# Single replacements in a minibinder against a Paracoccaceae polyketide cyclase family protein

Target sequence: MLHVERTRDINATPEAIWTMLGRFMHIDEIAPAVTRVDALTAGSIGIGARRRCHFDNGGAMVEEVTSWTPGKGYSVTGSELDPIPLQALEAEIRIEPTANGGTKVVWSTDFRVKYGPLGWLLGQLMMKPMMGKVIEANLEGLAGEVGRA

Starting binder sequence: GFRKFASRAARFAYLRRVLERLAGDDDERGRKAARVYDLLERVADRNGAIGERLADAVIMVSEVALERRAPREERLRLLSQMVKVAEWYHEMVQ

The target is a Paracoccaceae protein of the polyketide cyclase / dehydrase and lipid transport family, and the binder is a helical design of 94 residues. The site on the target includes a hydrophobic helical surface formed by Leu118, Leu121, Leu122, Leu125, Met126 and Met127. It is completed by Gly59 in a strand and by Asn57, Pro83, Ile84, Pro85 and Tyr115 in loops.

All structures and binding outcomes here are computed predictions, and none has been checked by experiment. Each mutant carries one replacement and is compared with the baseline, the best design up to that point.

## Y89H

The first mutant carries Y89H, in binder helix 4, and is predicted to be a looser binder than the starting design. Histidine is smaller and more polar than tyrosine, but neither design can be placed reliably on the target, so contacts cannot explain the difference. Tyr89 stays.

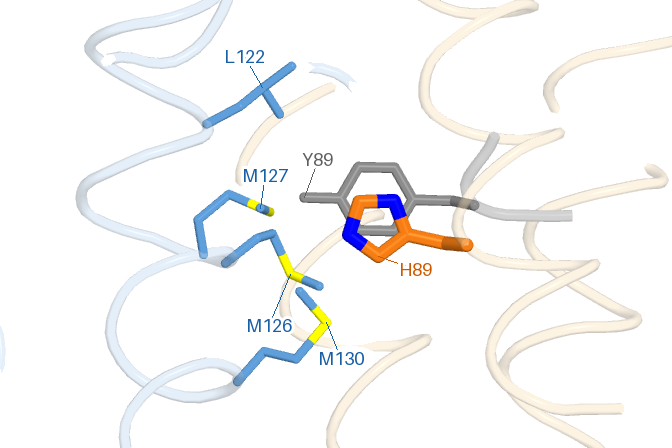
Y89H, with the old side chain in gray, the new one in orange, and target Leu122, Met126, Met127 and Met130 in blue. Here and below, any dashes link polar atoms that lie close in one sampled model; the text follows the consensus of the predictions, so the two can differ.

## M92R

What M92R does to predicted binding is reduce it. A flexible hydrophobic side chain in helix 4 becomes a positively charged one. The binding mode is uncertain both before and after, leaving the cause open, and the starting design remains the baseline.

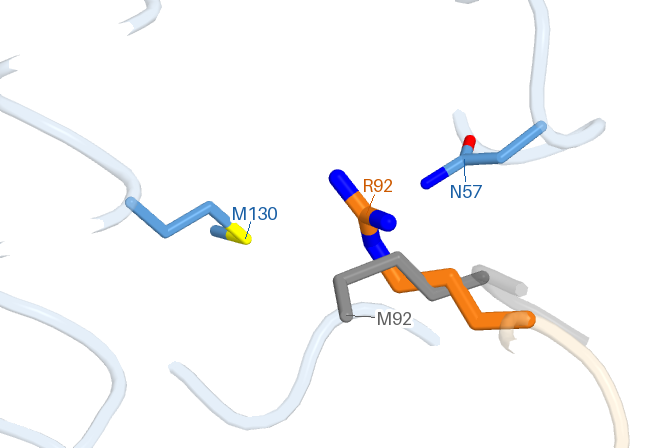
M92R with target Asn57 and Met130.

## E91T

The E91T mutant gains predicted affinity. The binder now adopts a well-defined position, in which Thr91 of helix 4 only grazes target Asn57. Since threonine contributes so little contact, the benefit may come from removing the long, negatively charged glutamate. E91T is carried forward.

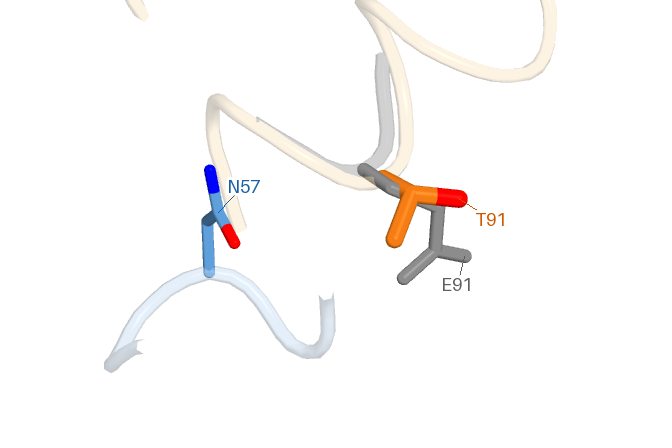
E91T with target Asn57.

## M92N

When M92N is introduced into the baseline, modelled binding is greatly weakened. Binder Met92 rests against target Asn57 and Met130, whereas the mutant has no dependable placement. Together with M92R, this suggests that the position prefers a nonpolar side chain to a polar or charged one. Met92 is retained.

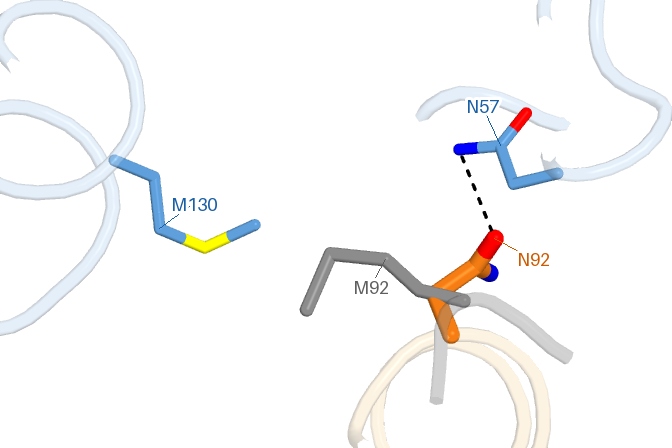
M92N with target Asn57 and Met130.

## Q81E

When introduced into this binder, Q81E has essentially no effect on predicted binding. Glutamine and glutamate at this helix 4 position both lie against target Tyr115, probably because their shapes are so similar. Binder Met92 loses contact with target Asn57 at no evident cost. The replacement is not adopted.

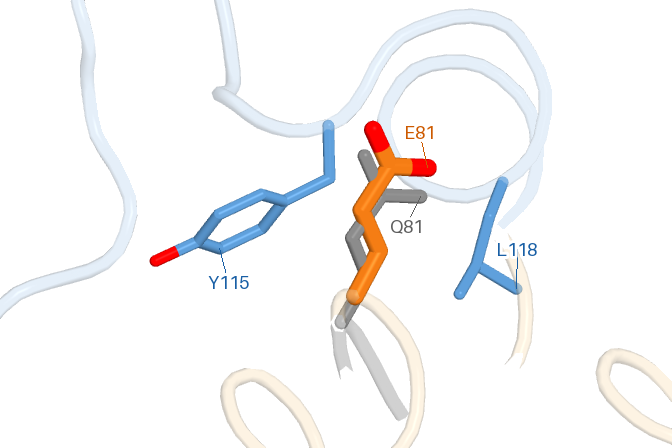
Q81E with target Tyr115 and Leu118.

## V61A

The next replacement is V61A, in helix 3, and the result is a tighter predicted binder than the baseline. Both valine and alanine contact target Leu118. Elsewhere, binder Leu78 gains contact with that leucine, while binder Ile50 leaves target Met126 and binder Leu54 and Ala57 draw back from target Leu122. The smaller side chain may let the helices settle differently around Leu118, although these mixed changes do not clearly explain the gain. V61A joins E91T in the baseline.

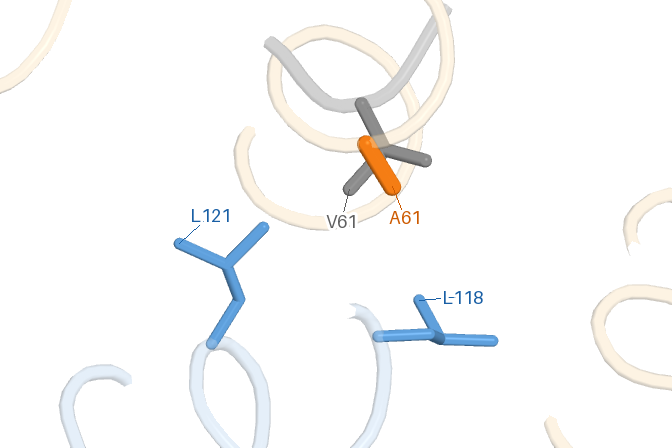
V61A with target Leu118 and Leu121.

## A57V

The effect of A57V on predicted binding is a large improvement. In helix 3, Ala57 only skims target Leu118, Leu121, Leu122 and Leu125, whereas Val57 sits firmly against Leu121, Leu122, Leu125 and Met126. Its extra methyl groups plausibly fill an underpacked hydrophobic space.

Other contacts form too: binder Met60 with target Leu125, binder Met82 with target Leu118, and binder Tyr89 with target Leu122. Binder Ala61 gives up its contact with target Leu118. The baseline now carries E91T, V61A and A57V.

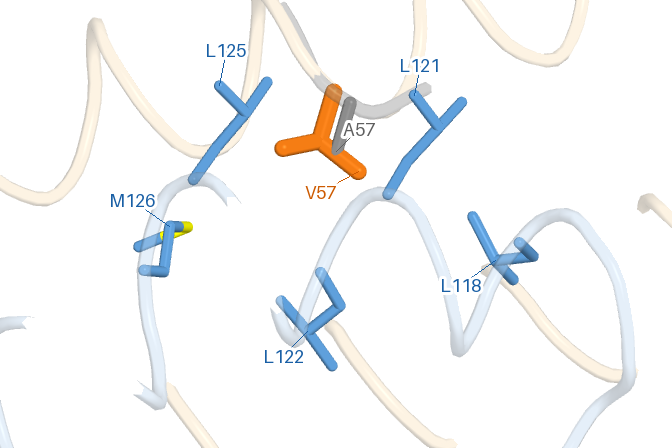
A57V with target Leu118, Leu121, Leu122, Leu125 and Met126.

## L54I

The L54I mutant loses predicted affinity. Both isomers reach target Met126 from helix 3, so the contacts do not account for the loss. Isoleucine branches closer to the backbone and may fit this helical position less comfortably. Leu54 is kept.

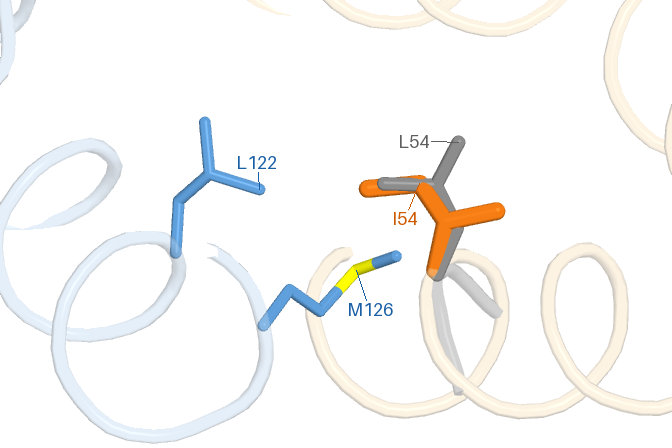
L54I with target Leu122 and Met126.

## Y89N

When Y89N is introduced into the baseline, computed binding is sharply weakened. Binder Tyr89 lies against target Leu122 and Met126, while the short, polar asparagine scarcely reaches Met126. Binder Met60 also loses target Leu125, and binder Trp88 loses target Asn57 and Gly59. The large ring appears to cover hydrophobic surface and steady the wider interface, a reading consistent with Y89H. Tyr89 remains.

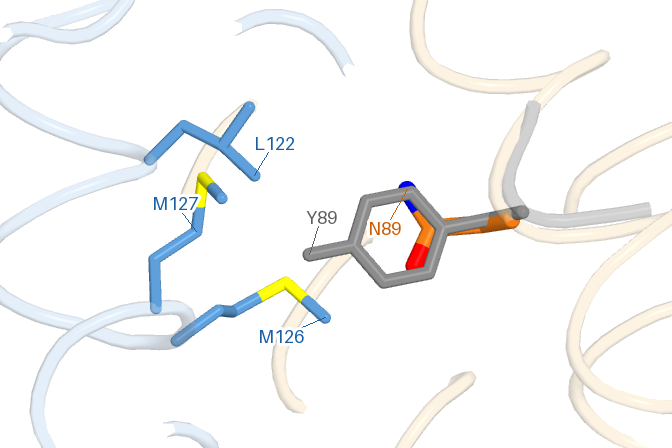
Y89N with target Leu122, Met126 and Met127.

## V85N

When introduced into this binder, V85N severely impairs predicted binding. Val85 in helix 4 contacts target Tyr115 and Leu122, and with asparagine in its place the complex is no longer modelled with confidence. The two side chains are similar in size, so the likely problem is burying a polar amide against nonpolar surface. The baseline is unchanged.

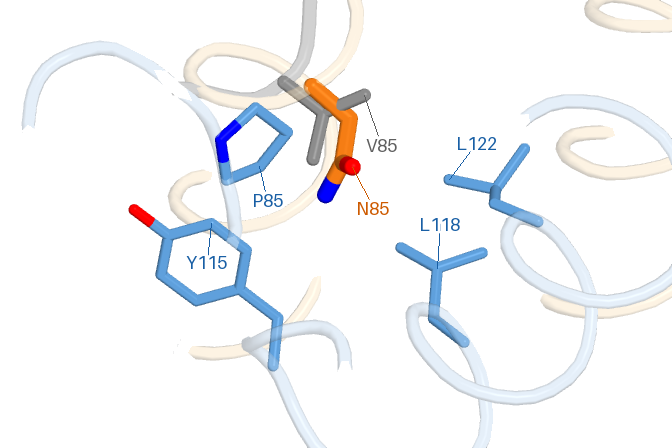
V85N with target Pro85, Tyr115, Leu118 and Leu122.

## Q81E on the current baseline

Q81E is evaluated again, now alongside V61A and A57V, and the mutant is predicted to bind about as tightly as the baseline. Contact with target Tyr115 persists, although binder Arg53 loses its hydrogen bond to the backbone of target Leu125. Position 81 seems to tolerate a negative charge in both backgrounds. Gln81 stays.

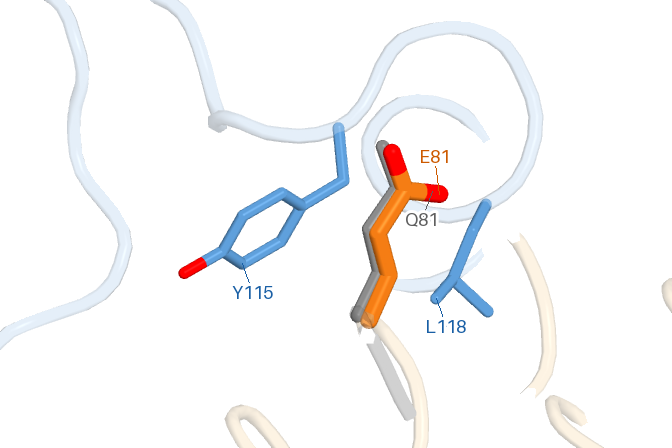
Q81E with target Tyr115 and Leu118.

## Q81V

What Q81V does to modelled binding is reduce it greatly. Valine keeps the contact with target Tyr115 and adds one with target Leu118, but binder Met82 loses its own contact with that leucine. This exchange hardly explains so large a drop. One possibility is that branching near the backbone disturbs the seating of helix 4, which glutamine and glutamate would not do. The mutant is set aside.

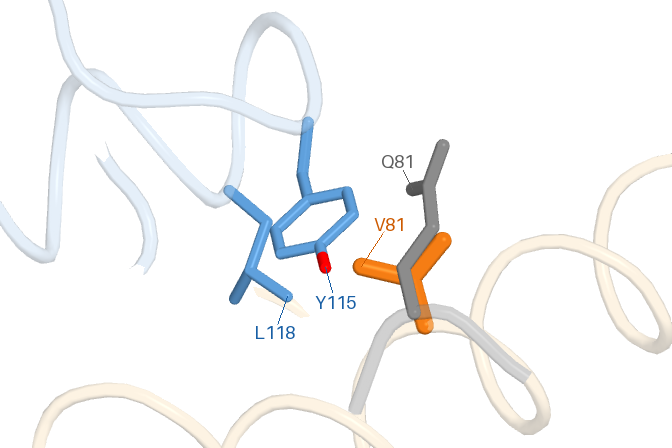
Q81V with target Tyr115 and Leu118.

## R53W

The R53W mutant loses much of its predicted affinity. Arg53 in helix 3 hydrogen-bonds to the backbone of target Leu125 and lies along target Met126, whereas the mutant cannot be positioned reliably. A rigid, bulky indole probably cannot reproduce the flexible reach of arginine. The hydrogen bond is unlikely to be the whole explanation, since Q81E loses it with little consequence. Arg53 is retained.

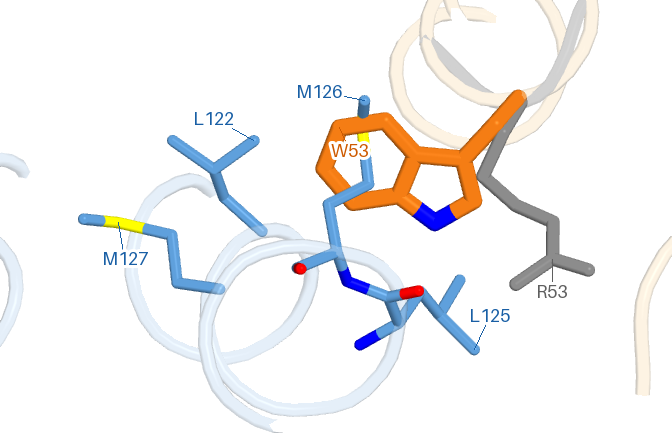
R53W, laid onto the baseline pose, with target Leu122, Leu125, Met126 and Met127.

## W88I

With W88I introduced into the baseline, predicted binding is weakened. Trp88 in helix 4 spans target Asn57, Gly59, Pro83, Ile84 and Pro85, of which isoleucine reaches only Pro85. Binder Arg53 also trades its backbone hydrogen bond to target Leu125 for a packing contact. Hydrophobicity alone appears insufficient here without the breadth of the indole ring. Trp88 is kept.

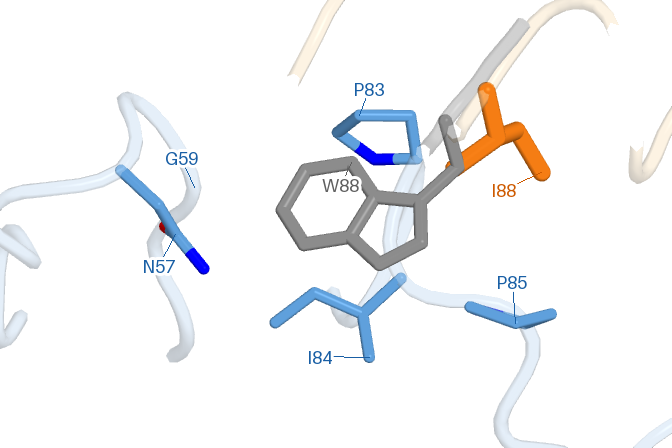
W88I with target Asn57, Gly59, Pro83, Ile84 and Pro85.

## M60V

When introduced into this binder, M60V has no appreciable effect on computed binding. Met60 in helix 3 touches target Leu121 and Leu125, and the shorter valine keeps only Leu121. The lost contact may be dispensable because binder Val57 also covers target Leu125. The baseline keeps methionine.

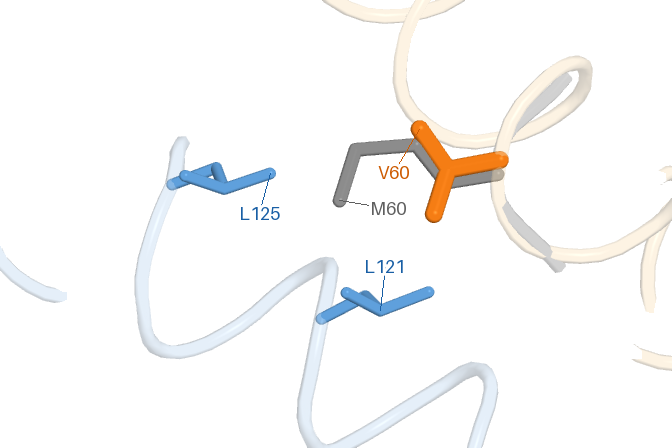
M60V with target Leu121 and Leu125.

## M60L

The replacement evaluated here is M60L, and the mutant is expected to bind about as tightly as the baseline. Like valine, leucine holds on to target Leu121 and gives up Leu125, suggesting that hydrophobic side chains of several shapes serve at this position. M60L is not carried forward.

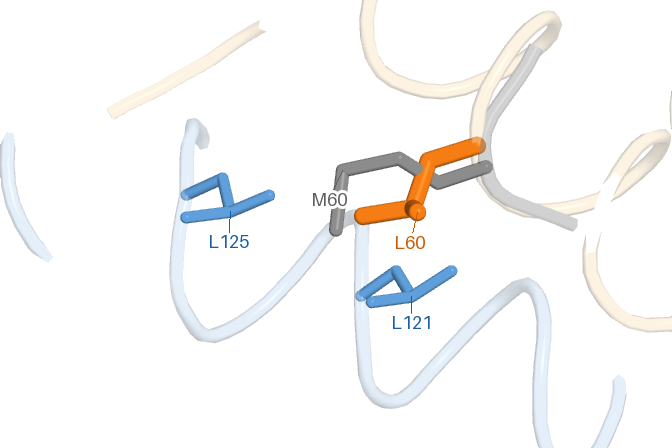
M60L with target Leu121 and Leu125.

## W88V

The effect of W88V is to reduce predicted binding. In place of the broad coverage of tryptophan, valine merely brushes target Pro83 and Pro85, and binder Arg53 loses its hydrogen bond to the backbone of target Leu125. As with isoleucine, the side chain seems too small to bridge this part of the site. Trp88 remains.

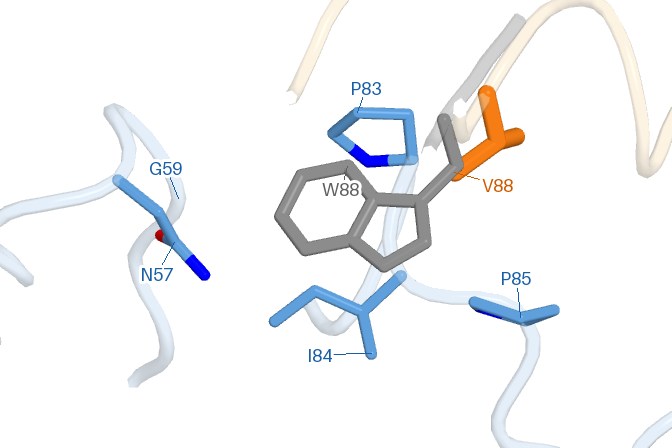
W88V with target Asn57, Gly59, Pro83, Ile84 and Pro85.

## A57V, V61A and E91T together

The best design of the series combines A57V, V61A and E91T. It is predicted to bind far better than the starting design, through a confidently modelled interface on helices 3 and 4.

Final binder sequence: GFRKFASRAARFAYLRRVLERLAGDDDERGRKAARVYDLLERVADRNGAIGERLADVVIMASEVALERRAPREERLRLLSQMVKVAEWYHTMVQ

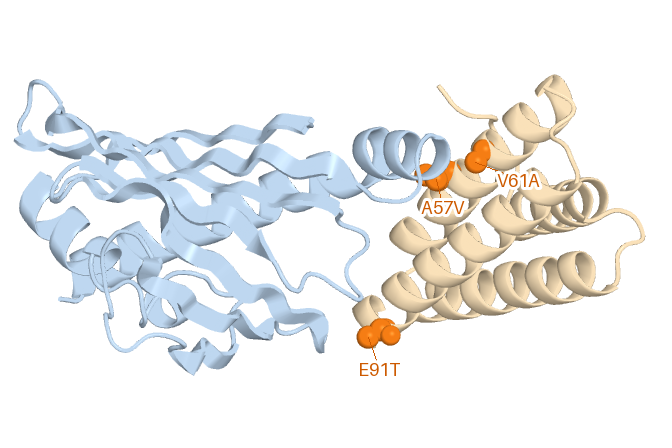
The whole final complex, with the target in pale blue, the binder in pale orange, and the side chains introduced by A57V, V61A and E91T as orange spheres.

## What this target wants from a binder

The predictions favor close hydrophobic packing against the target's leucine-rich helix. On the binder, this means valine rather than alanine at 57, a compact nonpolar residue at 85 against target Tyr115 and Leu122, and a large aromatic ring at 89 against target Leu122 and Met126. Binder Arg53 and Leu54 also meet target Met126 and are preferred to tryptophan and isoleucine, respectively. Toward the target's loops, the models favor a broad tryptophan at binder position 88 and methionine at 92.

Binder position 60 accepts methionine, leucine or valine, and position 81 accepts glutamine or glutamate. Alanine at 61 and threonine at 91 are favored over the larger starting residues despite making little direct contact. Binder Leu78 and Met82 contact target Leu118, and binder Lys84 contacts target Tyr115, but their preferences are untested.

The predictions argue against asparagine at 85, 89 or 92, histidine at 89, arginine at 92, valine at 81 and smaller aliphatic residues at 88. Added hydrophobicity is favored where it appears to fill a gap, as at 57, but is no general route to tighter predicted binding.